The binder covers a mostly greasy face of its target, built from helices, with strands and loops along one edge. The target is a nitroreductase family deazaflavin-dependent oxidoreductase from Gammaproteobacteria, and the sequence shown may be one domain of it. The binder is a 68-residue minibinder made mainly of helices. Structures and outcomes alike are a model's predictions, and no experiment has tested them.

Target sequence: MKDQINRVTMEDINQLALEISAANGPGSASWDEQNTHTQRVNEAVMAGLRDNKGKIPGELAGVPALILTTTGAKSGKKRAVPLACQEIDGRLIIIASMGGAPRNPPWYHNLIKNPEVQIEKDGEVFSAHAVATEGEDRDKLFETVCANLPVFATYQARTERVIPVVELIRQ

Starting design: SLEAEVQEEVDAALKPPPEDELRKQAKENGISEEEFKRLVKEYAALDAEMERLFAGMPPIAVAILLQN

Predicted starting complex, target first:
């Protein structure tokens, strides 16, 4: 007996919107080679973040931010991305939300493959070990993130993907 | 200017796809018209909430939040 309803989710619509936006892009399977437009945006944002001495401030308009540099999982090349971050109970946290897209951002896959990353924050550059938080710890961190910046709750509502919450542990 | 370039990229990233193209893709993926209408309404509500939450933010701050 079939009482199951095929459910179309918000993630399905979000995926279709992403496919329309990427319809004429090059066919590449590499996370490091995709999203040329995203890379241009990242470079523009990083340039705009820097002050006249070339340093990243601690926050911009109330949004704490850093530059994360990962090693490309397939290419081996260094990849820099500007991200919002939060400090929660002394832990430095970043969110792999990608605006609620159905897939994790490339930088997340990079740090899973190589958790040794570089952080530029508050005019300082340091090495960190990235840890994908799990279970109840992840859930409580995400609740706090959403309380501080409600847009992350909206991102989660757009997808069935459990948005990763990553801790950056200064080395 | 650099701010104007960032604003253009933010505007492009936030631009919703045309509903006619979404409907066409939904049909190709087996999504009924009734389900499509419900999901488009939900998508629009979430998109409007994002725009409200971004209101008054500089384009660079919005771009950072979209890059996460």
């Amino acid at each position: 007996m079939k009482d199951q309803i095929n459910r179309v989710t918000m993630e399905d619509i979000n995926q279709l919107a992403l496919e329309i936006s990427a319809a004429n892009g090059p066919g590449s399977a590499s996370w490091d080679e995709q999203n040329t437009h995203t890379q241009r945006v990242n470079e523009a944002v990083m340039a705009g973040l820097r002050d006249n001495k070339g340093k990243i401030p601690g926050e911009l308009a109330g949004v704490p931010a850093l530059i994360l540099t990962t090693t490309g999982a397939k290419s081996g090349k260094k990849r820099a991305v500007p991200l919002a971050c939060q400090e929660i109970d002394g832990r430095l946290i970043i969110i792999a939300s990608m605006g609620g897209a159905p897939r994790n951002p490339p930088w997340y896959h990079n740090l899973i493959k190589n958790p040794e990353v570089q952080i530029e924050k508050d005019g300082e550059v340091f090495s960190a070990h990235a840890v994908a938080t799990e279970g109840e710890d992840r859930d409580k961190l995400f609740e706090t993130v959403c309380a501080n910046l409600p847009v992350f709750a909206t991102y989660q509502a757009r997808t069935e993907r459990v948005i990763p919450v990553v801790e950056l542990i200064r080395q | 200017s650099l701010e104007a370039e960032v604003q253009e990229e933010v505007d492009a990233a936030l631009k919703p796809p045309p509903e006619d193209e979404l409907r066409k893709q939904a049909k190709e993926n087996g999504i009924s018209e009734e389900e499509f209408k419900r999901l488009v309404k939900e998508y629009a509500a979430l998109d409007a909430e994002m725009e409200r939450l971004f209101a008054g933010m500089p384009p660079i701050a919005v771009a950072i939040l979209l890059q996460n």

In the starting design, the binder's helix 1 lies near the target's V41 and A44, and helix 2 meets L16, A17 and I20. Helix 3 runs from V8 and M10 to V151 and Y155. Helix 4 and the tail after it reach V45, L83, A84 and F152. Each step below changes one binder residue in the best design so far.

## Step 1: L46->F

What happens when a ring replaces a leucine in helix 3? The binder's L46 sits against the target's M10, T154, A157 and R158. The mutation is predicted to bind worse, so the starting design stays the best so far. The model gives no dependable placement for F46, so its contacts can't be read. The larger, stiffer ring may not fit where leucine does.

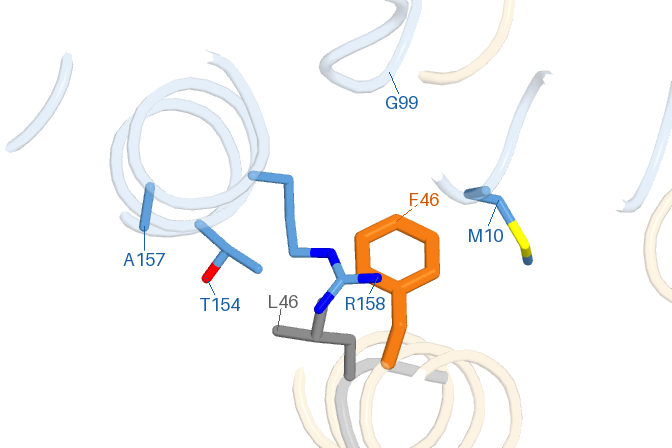
L46->F beside the target's M10, G99, T154, A157 and R158, with the old side chain gray, the new one orange and the target's residues blue. Each close-up shows one of several predicted models, with close polar atoms joined by dashes; the description keeps to bonds found in a majority of the models.

## Step 2: E49->L

Can a greasy residue replace a charged one at the rim of helix 3? The binder's E49 only grazes the target's T154. By the score, E49->L is far inferior, and it is not kept. The complex is no longer predicted with confidence. Leucine gives up a charge beside a polar threonine, but so light a contact does not explain so large a drop.

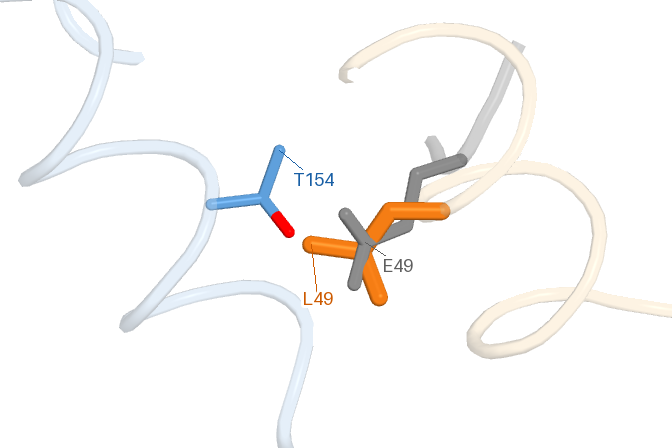
E49->L near the target's T154, with the variant laid onto the earlier design's pose.

## Step 3: L53->F

Does a ring suit the far end of helix 3? The binder's L53 rests on the target's P150 and V151. L53->F is predicted to be tolerated: it ranks about level with the best design so far, which stays in place. F53 keeps V151 but loses P150. Nearby, the binder's E49 gains an H-bond to T154, while its P58 lets go of A61. Both side chains are nonpolar, which probably explains why so little changes.

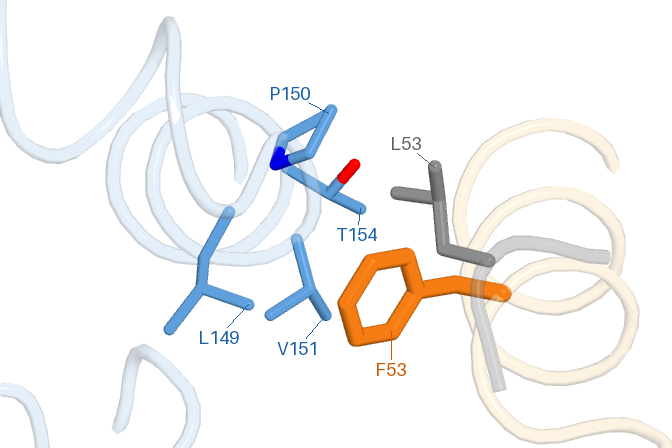
L53->F beside the target's L149, P150, V151 and T154.

## Step 4: L22->F

Is there room for a larger side chain in the middle of helix 2? The binder's L22 nestles among the target's L16, A17 and I20. The calculation disfavors L22->F, and the leucine stays. No reliable pose emerges for the variant. Phenylalanine is just as greasy, so its size and shape are the likelier problem.

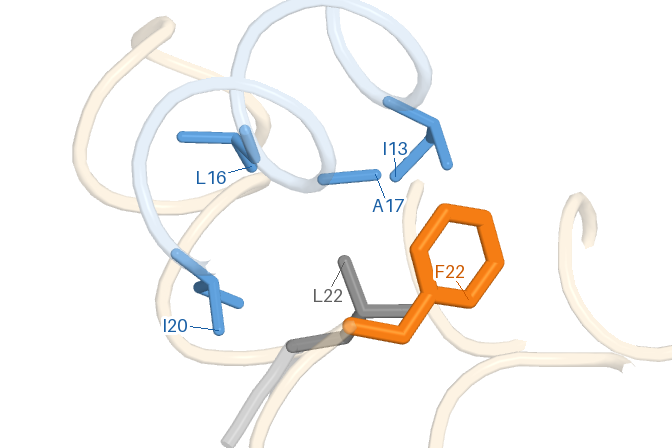
L22->F among the target's I13, L16, A17 and I20, with the variant laid onto the earlier design's pose.

## Step 5: A26->L

What if a small residue one turn further along helix 2 grows? The binder's A26 has only a faint contact with the target's L16. A26->L is predicted to be badly damaging, and it is dropped. The model cannot place this variant with confidence either. The added bulk may crowd a spot where alanine lets the helix lie close.

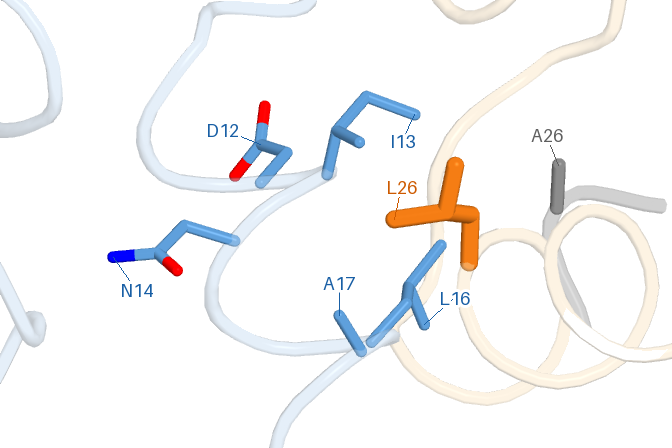
A26->L near the target's D12, I13, N14, L16 and A17, with the variant laid onto the earlier design's pose.

## Step 6: L46->P

How does position 46 respond to proline? The binder's L46 still touches the target's M10, T154, A157 and R158. L46->P is predicted to impair binding, and the best design so far is unchanged. Again the predicted pose can't be trusted. Proline tends to break helices, and this site lies within one, so the helix itself may suffer.

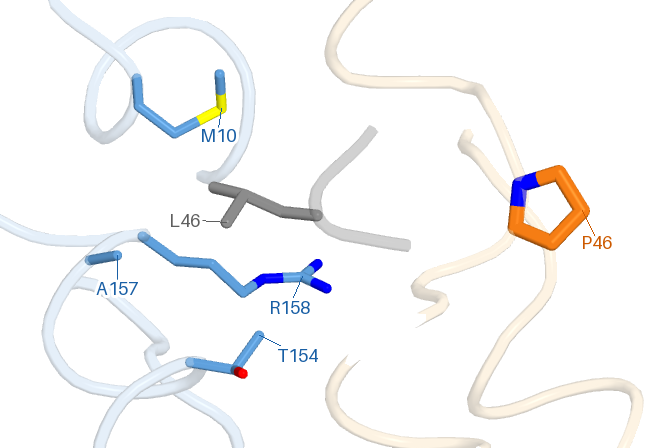
L46->P beside the target's M10, T154, A157 and R158, with the variant laid onto the earlier design's pose.

## Step 7: E9->K

Does it matter which charge helix 1 carries at position 9? The binder's E9 lies against the target's V41. E9->K comes out inferior by the score and is not carried forward. K9 makes only slight contact with A44, and the whole binder settles differently. Its P17 loses A17, E21 loses I20, and L22 loses A17. Those lost contacts fit the poorer result, though they don't show why reversing the charge moves the binder.

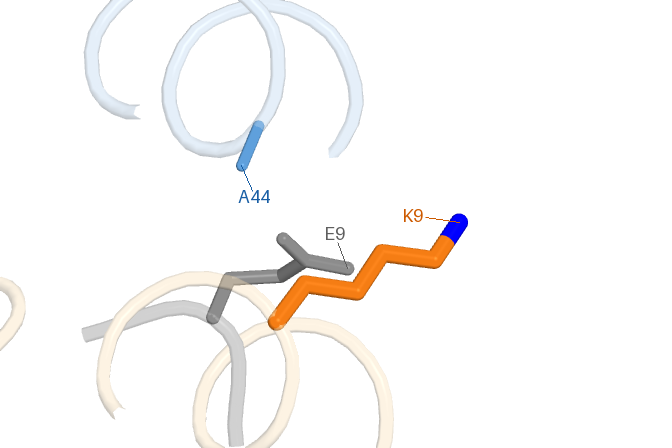
E9->K near the target's A44, with the old binder laid onto the new pose.

## Step 8: A61->V

Can a slightly larger greasy residue do more in helix 4? The binder's A61 only brushes the target's L60. A61->V is predicted to bind better, and it becomes the best design so far. V61 now rests on both L60 and V63. A little more nonpolar surface beside nonpolar neighbors is the likely gain.

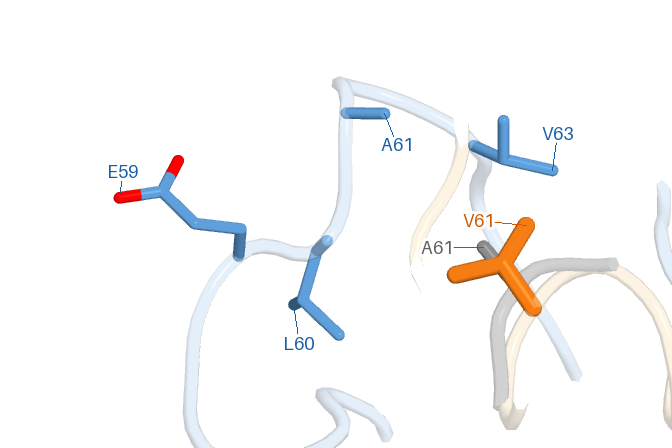
A61->V beside the target's E59, L60, A61 and V63.

## Step 9: E35->Y

Would tyrosine serve helix 3 better than glutamate near the target's V8? The binder's E35 already touches that valine. E35->Y is strongly disfavored by the calculation, so E35 remains. Y35 keeps V8 and adds an H-bond to D12. Elsewhere, however, the binder's I31 loses V8, E42 loses M10 and Y43 loses N14. The bulkier ring may disturb its surroundings, though the contacts only partly account for so large a fall.

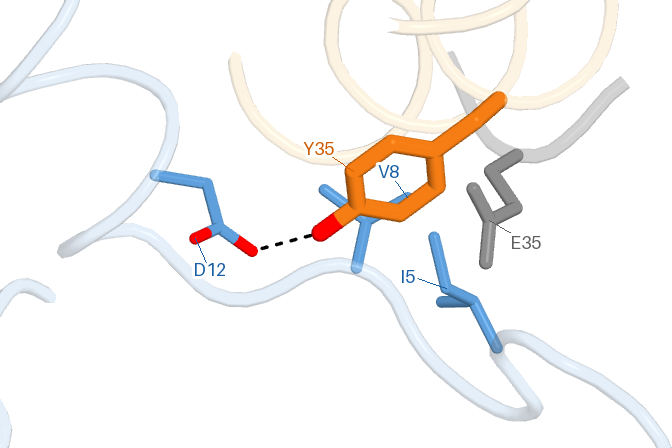
E35->Y beside the target's I5, V8 and D12.

## Step 10: N68->H

Can histidine stand in for asparagine at the binder's last residue? N68 touches the target's L83 and A84. Its side chain H-bonds to the backbone of A84 and I95, and its own backbone pairs with that of S97 and M98. N68->H is predicted to bind far worse, and it is rejected. With no trustworthy pose, the fate of those bonds is unknown. Histidine differs in size and shape, and may not repeat the asparagine's H-bonds.

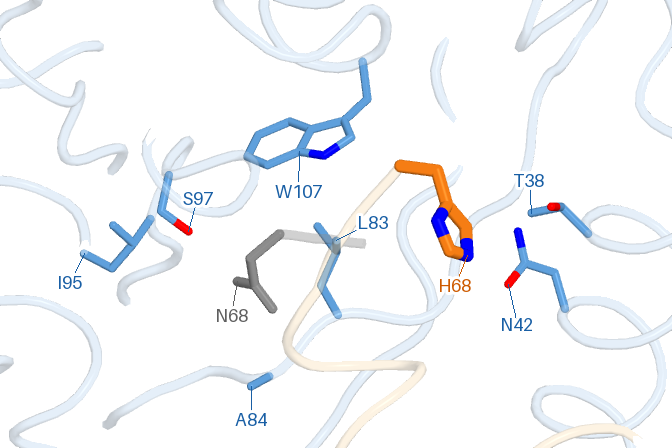
N68->H near the target's T38, N42, L83, A84, I95, S97 and W107, with the variant laid onto the earlier design's pose.

## Step 11: E9->F

What does an aromatic ring do at position 9? In the best design so far, the binder's E9 H-bonds to the target's H37 and T38. E9->F is predicted to be advantageous, and it joins A61->V in the new best design so far. F9 gives up those H-bonds and lies on V41. Greasy contact there appears to be worth more than the polar contacts it replaces.

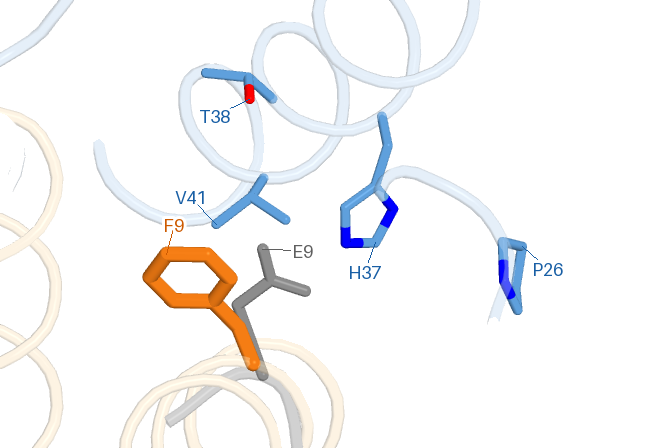
E9->F beside the target's P26, H37, T38 and V41.

## Step 12: M50->W

Can helix 3 take its largest possible side chain at position 50? The binder's M50 sits on the target's Y155. M50->W is far inferior by the score, and the methionine stays. W50 touches T154, Y155 and R158, so its local contact actually grows. Meanwhile the binder's P17 loses A17, E21 loses I20 and I31 loses V8. The bulky ring may fit only at the expense of contacts elsewhere.

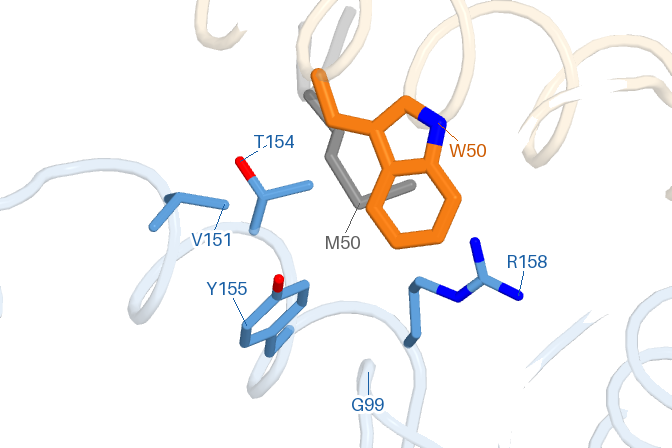
M50->W beside the target's G99, V151, T154, Y155 and R158.

## Step 13: Y43->W

Is tyrosine's hydroxyl worth keeping in the middle of helix 3? The binder's Y43 touches the target's M10, I13, N14 and A17, and H-bonds to R158. Y43->W is favored by the calculation and is carried forward with A61->V and E9->F. W43 holds the same neighbors but loses the H-bond. Tryptophan's larger nonpolar surface seems to repay that loss. The binder's F9 also gains P26, and its Q67 gains W31.

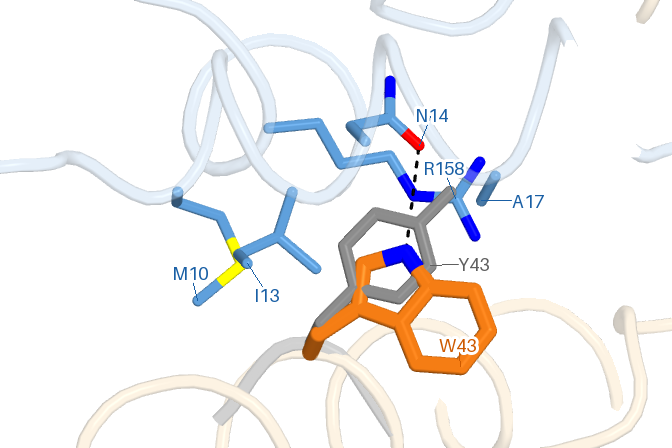
Y43->W beside the target's M10, I13, N14, A17 and R158.

## Step 14: L53->F

Does the same swap at position 53 fare differently in the improved design? The binder's L53 still lies on the target's P150 and V151. L53->F again scores about even, and the leucine is retained. F53 keeps both neighbors and adds L149. The binder's E49 gains an H-bond to T154, but its D47 loses a salt bridge with R158. These changes may roughly cancel.

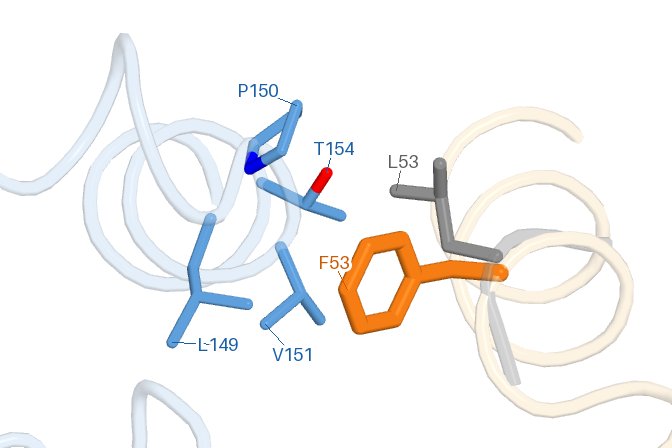
L53->F in the improved design, beside the target's L149, P150, V151 and T154.

## Step 15: I64->Q

How does a polar side chain behave in the middle of helix 4? The binder's I64 is surrounded by the target's L49, P82, L83 and A84. I64->Q is predicted to bind far worse, so I64 stays. Q64 reaches only V45 and L83, and the binder's L2 and V6 lose contacts in helix 1. A polar group among greasy neighbors likely pays a cost that nothing here repays.

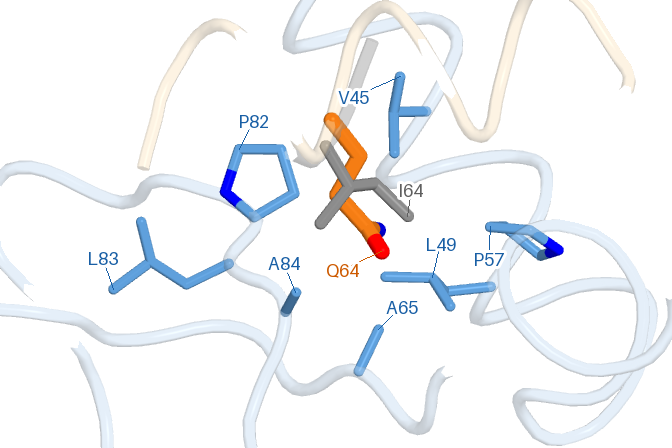
I64->Q beside the target's V45, L49, P57, A65, P82, L83 and A84.

## Step 16: F9->L

Does position 9 need a ring, or just something greasy? The binder's F9 touches the target's P26, W31 and V41. F9->L is predicted to impair binding, and F9 is kept. L9 holds W31 and V41 and meets H37, but misses P26. The binder's L2 and V6 also lose contacts nearby. Leucine is smaller and has no aromatic ring, which may leave this site less well filled.

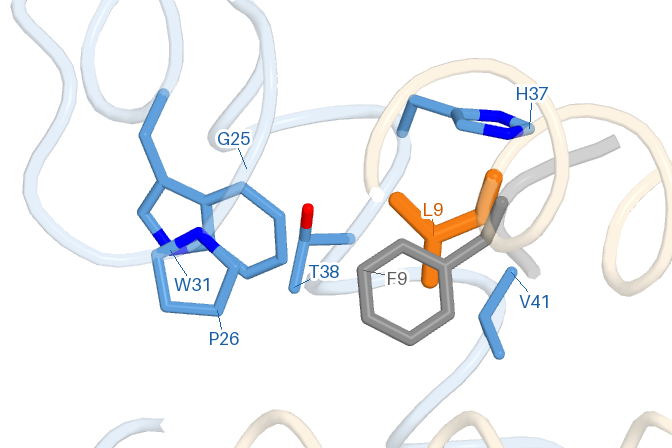
F9->L beside the target's G25, P26, W31, H37, T38 and V41.

## What this target wants

The best design overall carries E9->F/Y43->W/A61->V, and it is predicted to bind far better than the starting design.

Final design: SLEAEVQEFVDAALKPPPEDELRKQAKENGISEEEFKRLVKEWAALDAEMERLFAGMPPIVVAILLQN

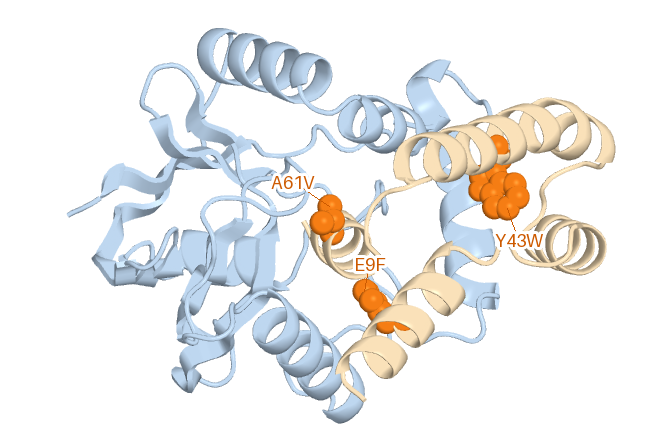
The whole final complex, with the target pale blue, the binder pale orange and the changed side chains as orange spheres.

The predictions favor a binder that meets this face with well-fitted greasy side chains. At position 9, an aromatic ring near P26, W31 and V41 does better than glutamate or leucine, and lysine falls below glutamate. At 43, tryptophan over M10, I13, N14 and A17 beats tyrosine, even without the H-bond to R158. At 61, valine beats alanine beside L60 and V63.

More bulk is not always better. Leucine is preferred at 22 and 46, alanine at 26 and methionine at 50, while 53 accepts leucine or phenylalanine. Position 64 favors isoleucine over glutamine among L49, P82, L83 and A84. Keep N68, whose H-bonds tie the tail to the target's edge, and avoid proline at 46. Glutamate is also the safer choice at 35 and 49, although the contacts there do not fully explain why.